Client: Which surface of the target does the binder cover?

Consultant: The target is a bacterial DUF1272 domain-containing protein. The starting antibody Fv covers an aromatic strand and the cysteine-bearing loop that follows it. All structures and binding effects here are model predictions, and experiments could show otherwise.

Client: The target sequence is: MKVLLRSKITCSECGHQKEEEMPTNACQFFYYCESCGMLLRPKAGDCCVFCSYGSVPCPPVQQGSCAC

The starting Fv is: VH: EVKLVESGGGLVQPGGSLKLSCAASGITVSDYFMSWVRQTPEKRLEWVAYIALSDKYTYYPDTVKGRFTISRDNAKNSLYLQMSSLRSEDTAMYYCARLIIDPFGHRGMDVWGAGTTVTVSS VL: DIQMTQSPSSLSASLGGKVTITCKASQDIYGLIAWYQHKPGKGPRLLIQYANELAPDIPSRFTGSGSGRDYSFSISNLEPEDIAIYYCLQSDDLFTFGGGTQLEIK

In silico complex, binder last:
């Protein structure tokens, strides 16, 4: 299974977008928008910020793991 | 060398207003988040405002929200804190600081001025 | 609101000794803590960021550690210029400083 390592995060407050490289073995629980300073946390039911706000979910979710 | 110099402090009566200034050199204030922090007479540090790269996004704790306004003037390379409805508990040394944001890491104030004193007293 | 409980409020220690200051957060802050030194007449000085990373030009005798809610800051080989108030700062949700620790050296 091909694992994608880059995801474009969109800030829910200001719409700023940035392509980020995702950690492969960890869940990212927070993200500070470098444009507006908003703290992004995963939405209810999501295990990481990439699942909530990214173009591609985090690597553990892509691999079928819910161990975020 | 990055240097921040606060001014505009003084003695003011309760209910009054005061505008603090912070002149920057060695950096362009529009390139950074900027912040104000105060130290009370009891030696507690309290964050009171920050402004993002977009001036549209400003943030305050509940203790000052609605009374304090952070702004900047990019032509003068300066940061401001407009304070109104001042109370005795606003008496403090006020510092401006550069705020560094790492999206996956730390937010913190790495460069500070020496401060300006505000005294709110009858 | 994230509360930061800093202990102790004051310390007295000998030159060349070691002291440890702690901060406890009211919730997990994921290592998003910094430590500052503050001397009269100057602005605070950043010592440690992201729990254990030395700020530029800070001597390695300053150290930080911890995780979750529990964080520690230590100064080894104490020098006279270390007399100051020390503060932790959480930056996970806005900013909250600890109550401060006054260090005196005898």
């Amino acid at each position: 299974m091909k694992v994608l390592l880059r995801s474009k995060i969109t800030c829910s407050e200001c719409g700023h977008q940035k392509e980020e490289e995702m950690p492969t073995n960890a869940c990212q629980f927070f993200y500070y928008c470098e444009s507006c300073g908003m703290l992004l946390r995963p939405k209810a039911g999501d295990c990481c910020v990439f699942c909530s706000y990214g173009s591609v979910p985090c690597p553990p979710v892509q691999q079928g793991s819910c161990a975020c | 060398e990055v240097k921040l110099v606060e001014s505009g402090g003084g003695l003011v009566q309760p209910g009054g207003s005061l505008k603090l200034s912070c002149a920057a050199s060695g950096i362009t204030v529009s390139d950074y988040f900027m912040s104000w922090v105060r130290q009370t007479p009891e030696k507690r540090l309290e964050w009171v405002a920050y402004i993002a790269l977009s001036d549209k996004y400003t943030y305050y704790p509940d203790t000052v929200k609605g009374r304090f306004t952070i702004s900047r003037d990019n032509a003068k390379n300066s940061l401001y804190l407009q304070m109104s409805s001042l109370r005795s508990e606003d008496t403090a040394m006020y510092y401006c600081a550069r705020l560094i944001i790492d999206p996956f890491g730390h937010r913190g104030m790495d460069v500070w001025g020496a401060g300006t004193t505000v005294t709110v007293s009858s | 609101d994230i509360q930061m409980t800093q202990s102790p409020s004051s310390l007295s220690a000998s030159l060349g000794g070691k002291v440890t200051i702690t901060c406890k957060a009211s919730q997990d802050i994921y290592g998003l803590i910094a430590w500052y030194q503050h001397k009269p007449g100057k602005g605070p000085r950043l010592l440690i960021q992201y729990a254990n990373e030395l700020a530029p030009d800070i001597p390695s005798r300053f150290t930080g550690s911890g995780s979750g809610r529990d964080y520690s800051f230590s100064i080894s080989n104490l020098e006279p210029e270390d007399i100051a108030i020390y503060y932790c700062l959480q930056s996970d949700d806005l900013f909250t400083f600890g109550g401060g620790t006054q260090l005196e050296i005898k």

Consultant: I number each chain sequentially, marking the binder's heavy and light residues H: and L:. Target residues have no prefix.

Client: I'm tempted to drop H:F33H + L:L32R. Would I miss a better binder?

Consultant: No, predicted binding falls sharply. H:Phe33 rests on the Glu34 to Gly37 loop, and L:Leu32 on Phe30 and Tyr32. Polar replacements may suit this packing poorly, but the candidate has no reliable pose to check.

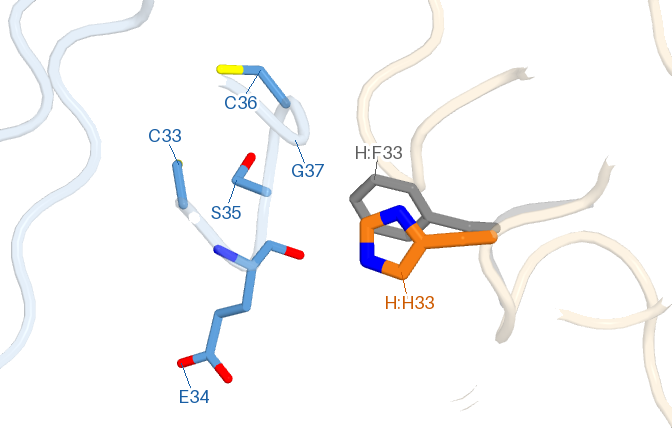
H:F33H, overlaid on the parent's pose near Glu34 to Gly37, with the old side chain gray, the new orange and target residues blue. Dashes in these pictures mark polar contacts in a single prediction; the discussion ignores those that don't recur across predictions.

Client: Would H:Y57H + H:R107E bind less well than the parent?

Consultant: Yes, it is predicted to. H:Tyr57 covers Glu13, Cys14 and Cys36, while H:Arg107 lies against Tyr32 and hydrogen-bonds to the Gly37 backbone. Glutamate could not donate that bond, though the new pose is uncertain.

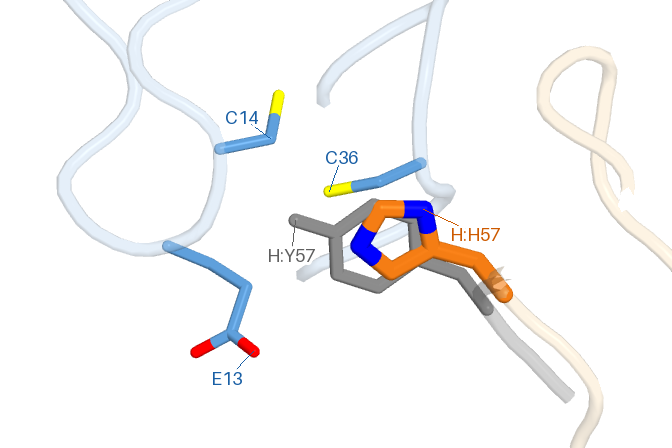
H:Y57H beside Glu13, Cys14 and Cys36.

Client: Is H:P103R + L:S91F neutral for binding?

Consultant: No, it is predicted to be detrimental. Both original residues make backbone hydrogen bonds to Tyr32, and H:Pro103 also contacts Tyr31 and Glu34. No dependable pose emerges; bulkier side chains may crowd the strand.

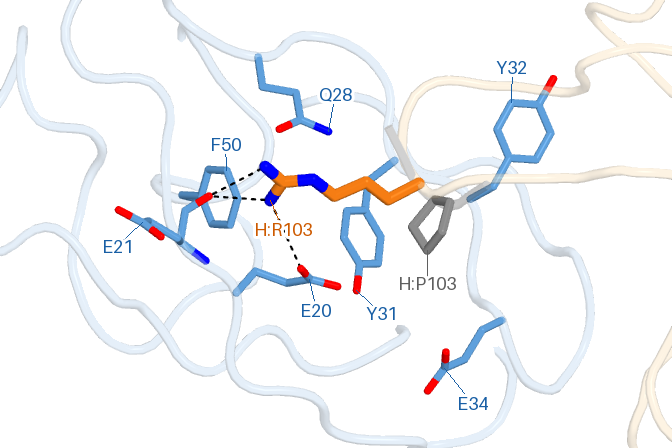
H:P103R near Tyr31, Tyr32 and Glu34.

Client: Is binding better or worse after H:F33L + L:D92G?

Consultant: Better, by prediction, so this becomes the parent. In CDR-H1, leucine narrows the loop contact to Cys36. In CDR-L3, glycine gives up a salt bridge with Arg41 and a backbone bond to Tyr32. However, L:Tyr30 now hydrogen-bonds to Arg41, and H:Tyr59 switches its bond from Cys36 to Glu13. That resettling may outweigh the losses.

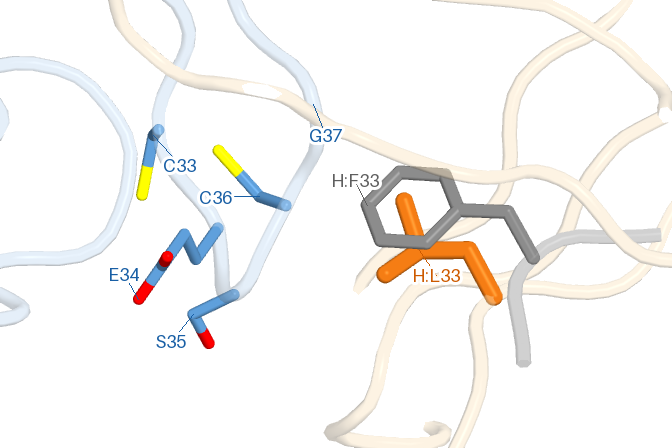
H:F33L against the Cys33 to Gly37 stretch.

Client: Would dropping H:I101T + H:G105D cost me a better binder?

Consultant: No, modelled binding declines. H:Ile101 in CDR-H3 packs against Tyr32 and Glu34, whereas the smaller, polar threonine holds no steady contact. The aspartate only grazes Phe30 and Tyr32, and H:Tyr50 loses its bond to the Cys36 backbone.

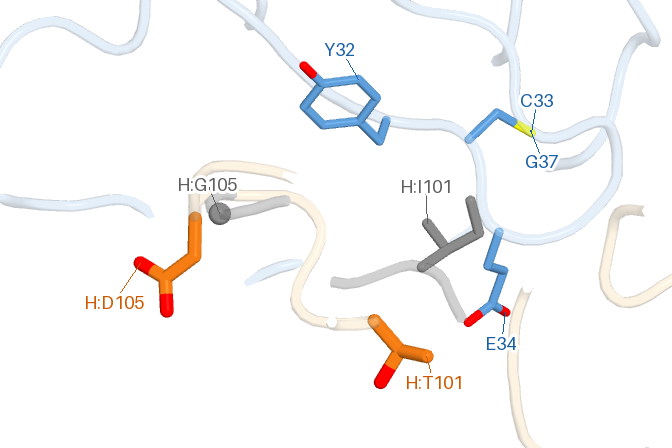
H:I101T + H:G105D, with Tyr32 and Glu34.

Client: Would H:H106S + L:Y30W bind less well?

Consultant: No, it is predicted to bind better, and both replacements carry forward. H:Ser106, like the histidine, just brushes Tyr32. In CDR-L1, tryptophan loses tyrosine's Phe29 contact and hydrogen bond to Arg41, but still lies against that arginine. A broad ring suits a positive charge, although neither replacement is isolated.

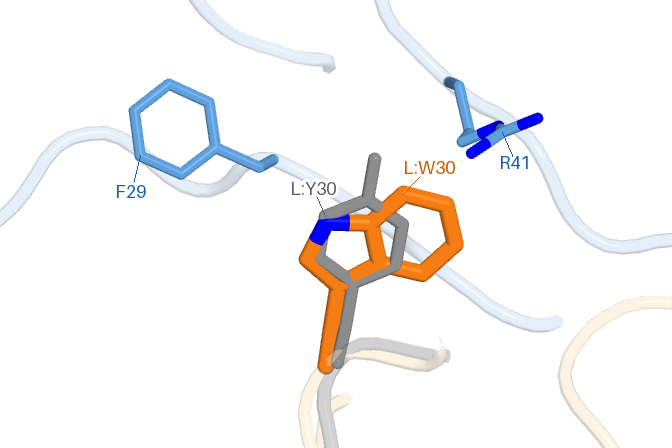
L:Y30W beside Phe29 and Arg41.

Client: Is H:I101V neutral?

Consultant: No, computed binding worsens. Valine, one carbon smaller, keeps Tyr32 but loses Glu34, suggesting that isoleucine's reach matters.

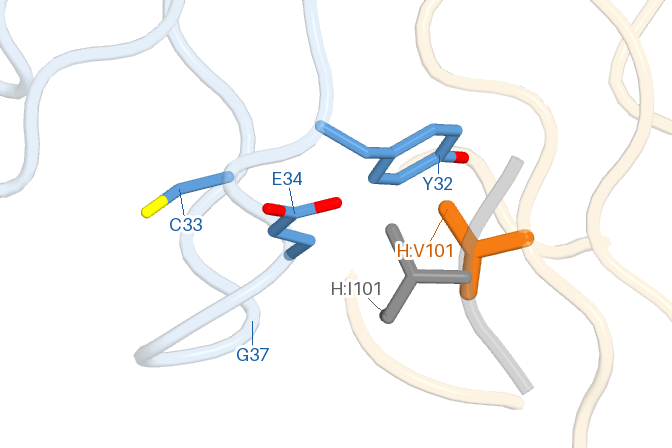
H:I101V near Tyr32 and Glu34.

Client: Better or worse after H:Y59Q + H:P103W + H:F104E?

Consultant: Much worse, the predictions say, with no trustworthy pose. H:Tyr59 engages Glu13 and Met38, H:Pro103 holds the strand, and H:Phe104 sits among Glu20, Gln28, Tyr31 and Phe50. A negative charge there seems unsuitable, but any of the three could be responsible.

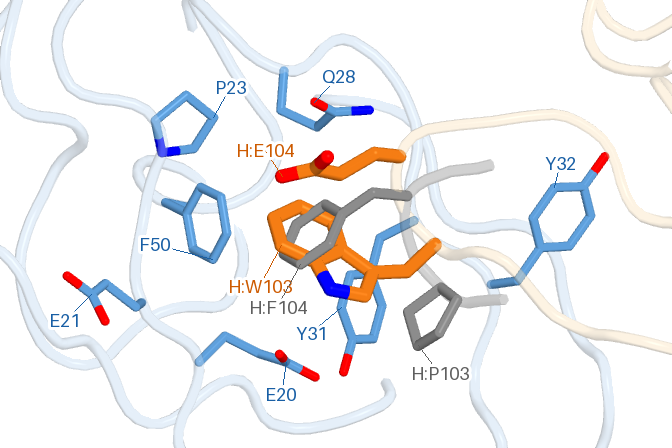
H:P103W + H:F104E near Glu20, Gln28, Tyr31 and Phe50.

Client: I'm inclined to drop H:R107G. Would I miss anything?

Consultant: No, predicted binding drops steeply. Glycine loses both the Tyr32 packing and the Gly37 backbone bond. H:Tyr50 shifts its bond from Cys36 to Gly37, and H:Tyr59 releases Glu13, so the arginine probably steadies the wider interface.

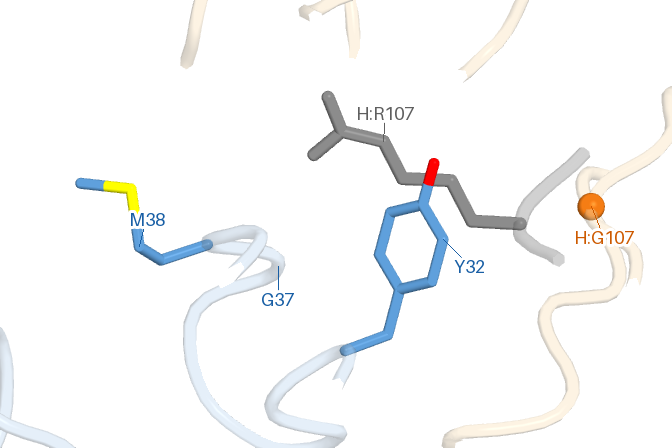
H:R107G with Tyr32, Gly37 and Met38.

Client: Would H:L53I bind less well than the parent?

Consultant: No, about as well in the model, and the parent stays. Either residue in this CDR-H2 position touches Ser35 and bonds to it backbone to backbone, which should depend little on branching.

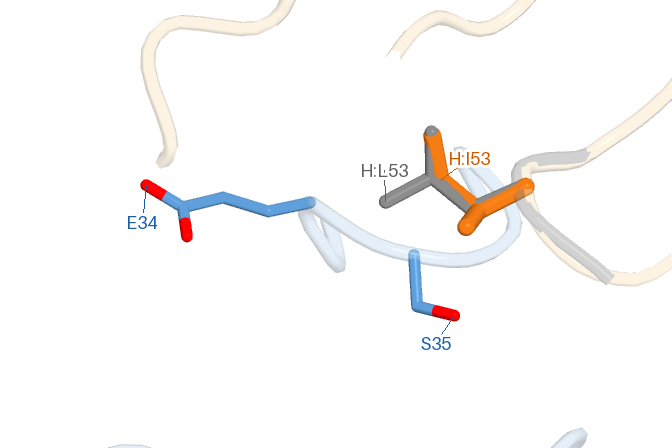
H:L53I beside Glu34 and Ser35.

Client: Is H:G105R neutral?

Consultant: No, it is predicted to be beneficial and joins the parent. Arginine skims Phe30 and Tyr32 just as glycine does, while H:Arg107 gains packing on Gly37. The contacts hardly explain the gain, which may be indirect.

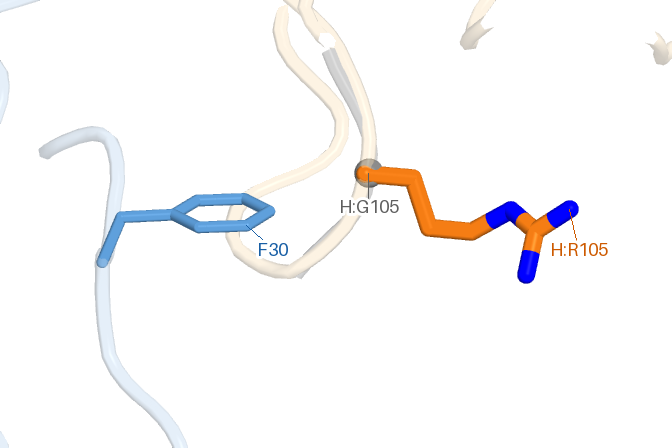
H:G105R near Phe30.

Client: Better or worse after H:D102K + H:F104L + L:Y50H?

Consultant: Predicted to be better, and all three carry forward. H:Leu104 leaves Glu20, keeps Gln28, Tyr31 and Phe50, and adds a backbone bond to Gln28, perhaps because it seats more easily. H:Lys102 stays marginal to Tyr32, and L:His50 preserves the Phe30 contact. The credit cannot be divided.

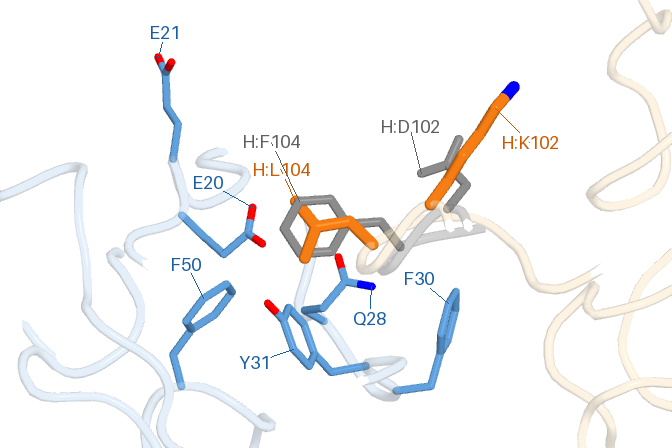
H:F104L + H:D102K, with Gln28, Tyr31 and Phe50.

Client: Would discarding H:Y59N + H:I101Q + H:L104I mean missing a better binder?

Consultant: No, expected binding is far weaker. H:Asn59 loses Glu13 and Met38, H:Gln101 leaves Tyr32 and only grazes Glu34, and H:Ile104 loses Phe50. Three contact sites erode together.

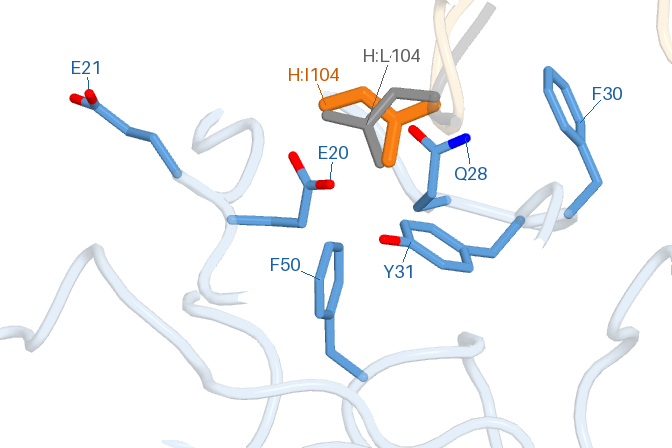
H:L104I near Gln28, Tyr31 and Phe50.

Client: Would H:Y50Q + H:R105N bind less well?

Consultant: Yes, far less well by prediction. H:Gln50 keeps the bond to the Cys36 backbone but loses the ring's packing on Gly37. H:Asn105 remains peripheral to Phe30. Losing the ring or the charge could account for it.

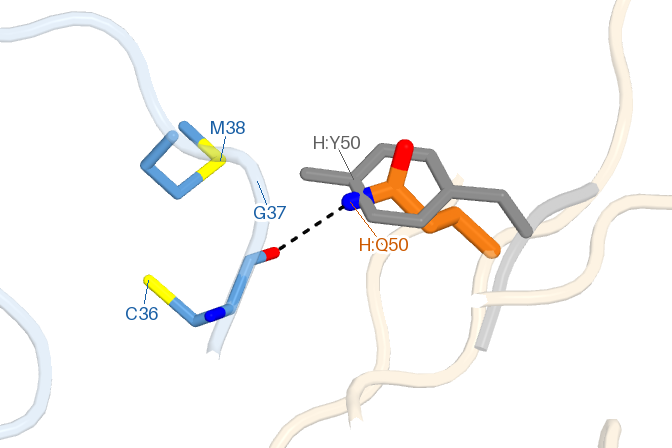
H:Y50Q beside Cys36, Gly37 and Met38.

Client: Is L:S91E neutral?

Consultant: Yes, it is predicted to be, so the parent keeps serine. Glutamate loses one hydrogen bond to Tyr32 but retains the backbone one, which may matter more.

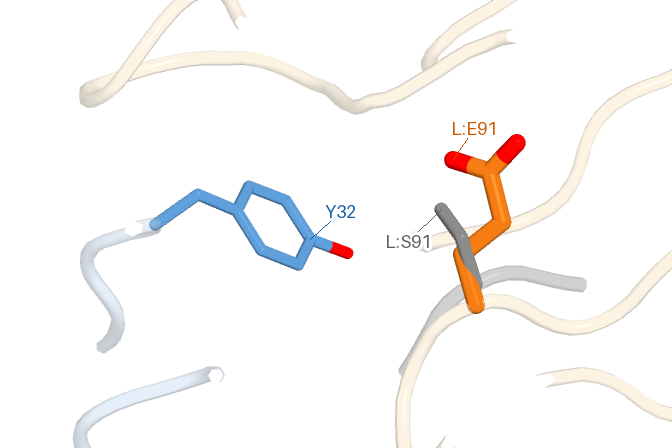
L:S91E beside Tyr32.

Client: Better or worse after H:Y59L + L:L32F?

Consultant: Far worse, in the model. H:Leu59 has no hydroxyl for Glu13 and loses Met38 too. L:Phe32 contacts Phe30 and Tyr32 as leucine does, but L:Trp30 leaves Arg41 and L:Ser91 loses a bond to Tyr32, possibly through crowding.

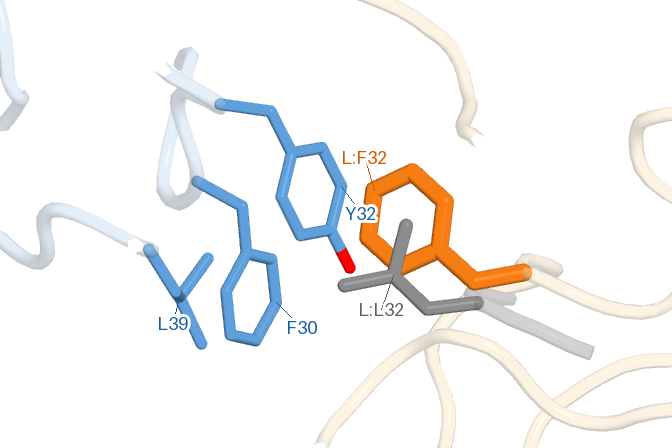
L:L32F with Phe30, Tyr32 and Leu39.

Client: If I drop H:L33M + H:Y59L, do I lose a better binder?

Consultant: No, predicted binding declines. Methionine packs against Cys36 and Gly37, which H:Leu33 only brushes in this parent. But H:Leu59 cannot bond to Glu13 and scarcely reaches Met38, which may outweigh the added packing.

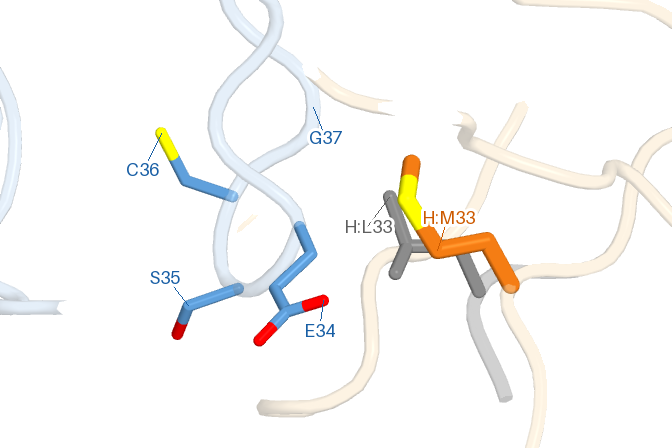
H:L33M near Ser35, Cys36 and Gly37.

Client: Would H:I101L + L:G92D bind less well?

Consultant: Yes, that is the prediction. Leucine keeps Tyr32 and Glu34, and aspartate restores the Arg41 salt bridge. Yet L:Trp30 moves from Arg41 to Phe29, and H:Tyr59 loses its Glu13 bond. Aspartate and tryptophan may compete for the arginine.

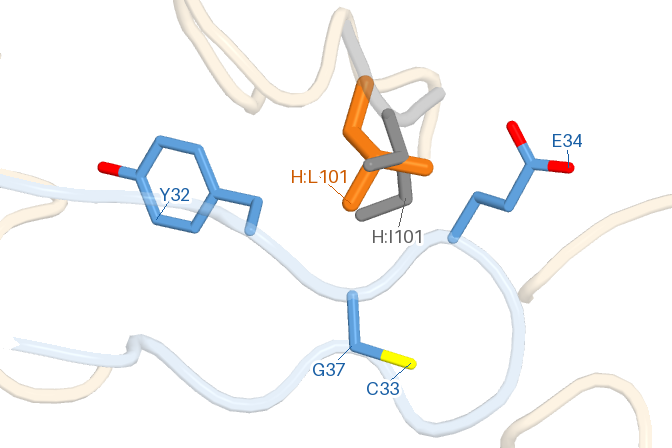
H:I101L with Tyr32 and Glu34.

Client: Which design is best overall?

Consultant: The one carrying H:F33L + H:D102K + H:F104L + H:G105R + H:H106S + L:Y30W + L:Y50H + L:D92G. It is predicted to bind far better than the start, with a confidently modelled interface.

Its sequence is: VH: EVKLVESGGGLVQPGGSLKLSCAASGITVSDYLMSWVRQTPEKRLEWVAYIALSDKYTYYPDTVKGRFTISRDNAKNSLYLQMSSLRSEDTAMYYCARLIIKPLRSRGMDVWGAGTTVTVSS VL: DIQMTQSPSSLSASLGGKVTITCKASQDIWGLIAWYQHKPGKGPRLLIQHANELAPDIPSRFTGSGSGRDYSFSISNLEPEDIAIYYCLQSGDLFTFGGGTQLEIK

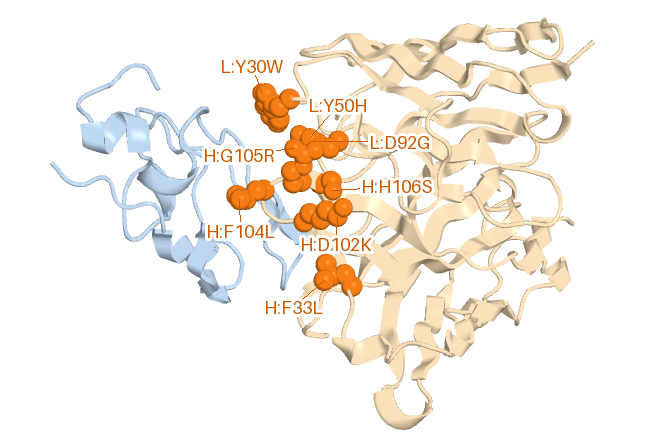
The final complex, with the target pale blue, the binder pale orange and side chains that differ from the start as orange spheres.

Client: What does this target want from a binder?

Consultant: The predictions favor surrounding Tyr32 with H:Ile101 and H:Arg107, each costly to shrink, plus backbone bonds from H:Pro103 and L:Ser91. Nearby, they favor leucine at H:104 against Tyr31 and Phe50, leucine at L:32 against Phe30, and tryptophan at L:30 on Arg41, with glycine at L:92. Arginine helps at H:105 despite little contact.

Around Cys36, they favor tyrosines at H:50, H:57 and H:59, which offer broad rings and, at H:50 and H:59, hydrogen bonds. H:53 tolerates isoleucine, and L:91 glutamate.

Avoid shortening H:101 or stripping H:107 of its side chain. Be wary of replacing those tyrosines, enlarging H:103 or putting charge into hydrophobic contacts, though that evidence comes from combined replacements.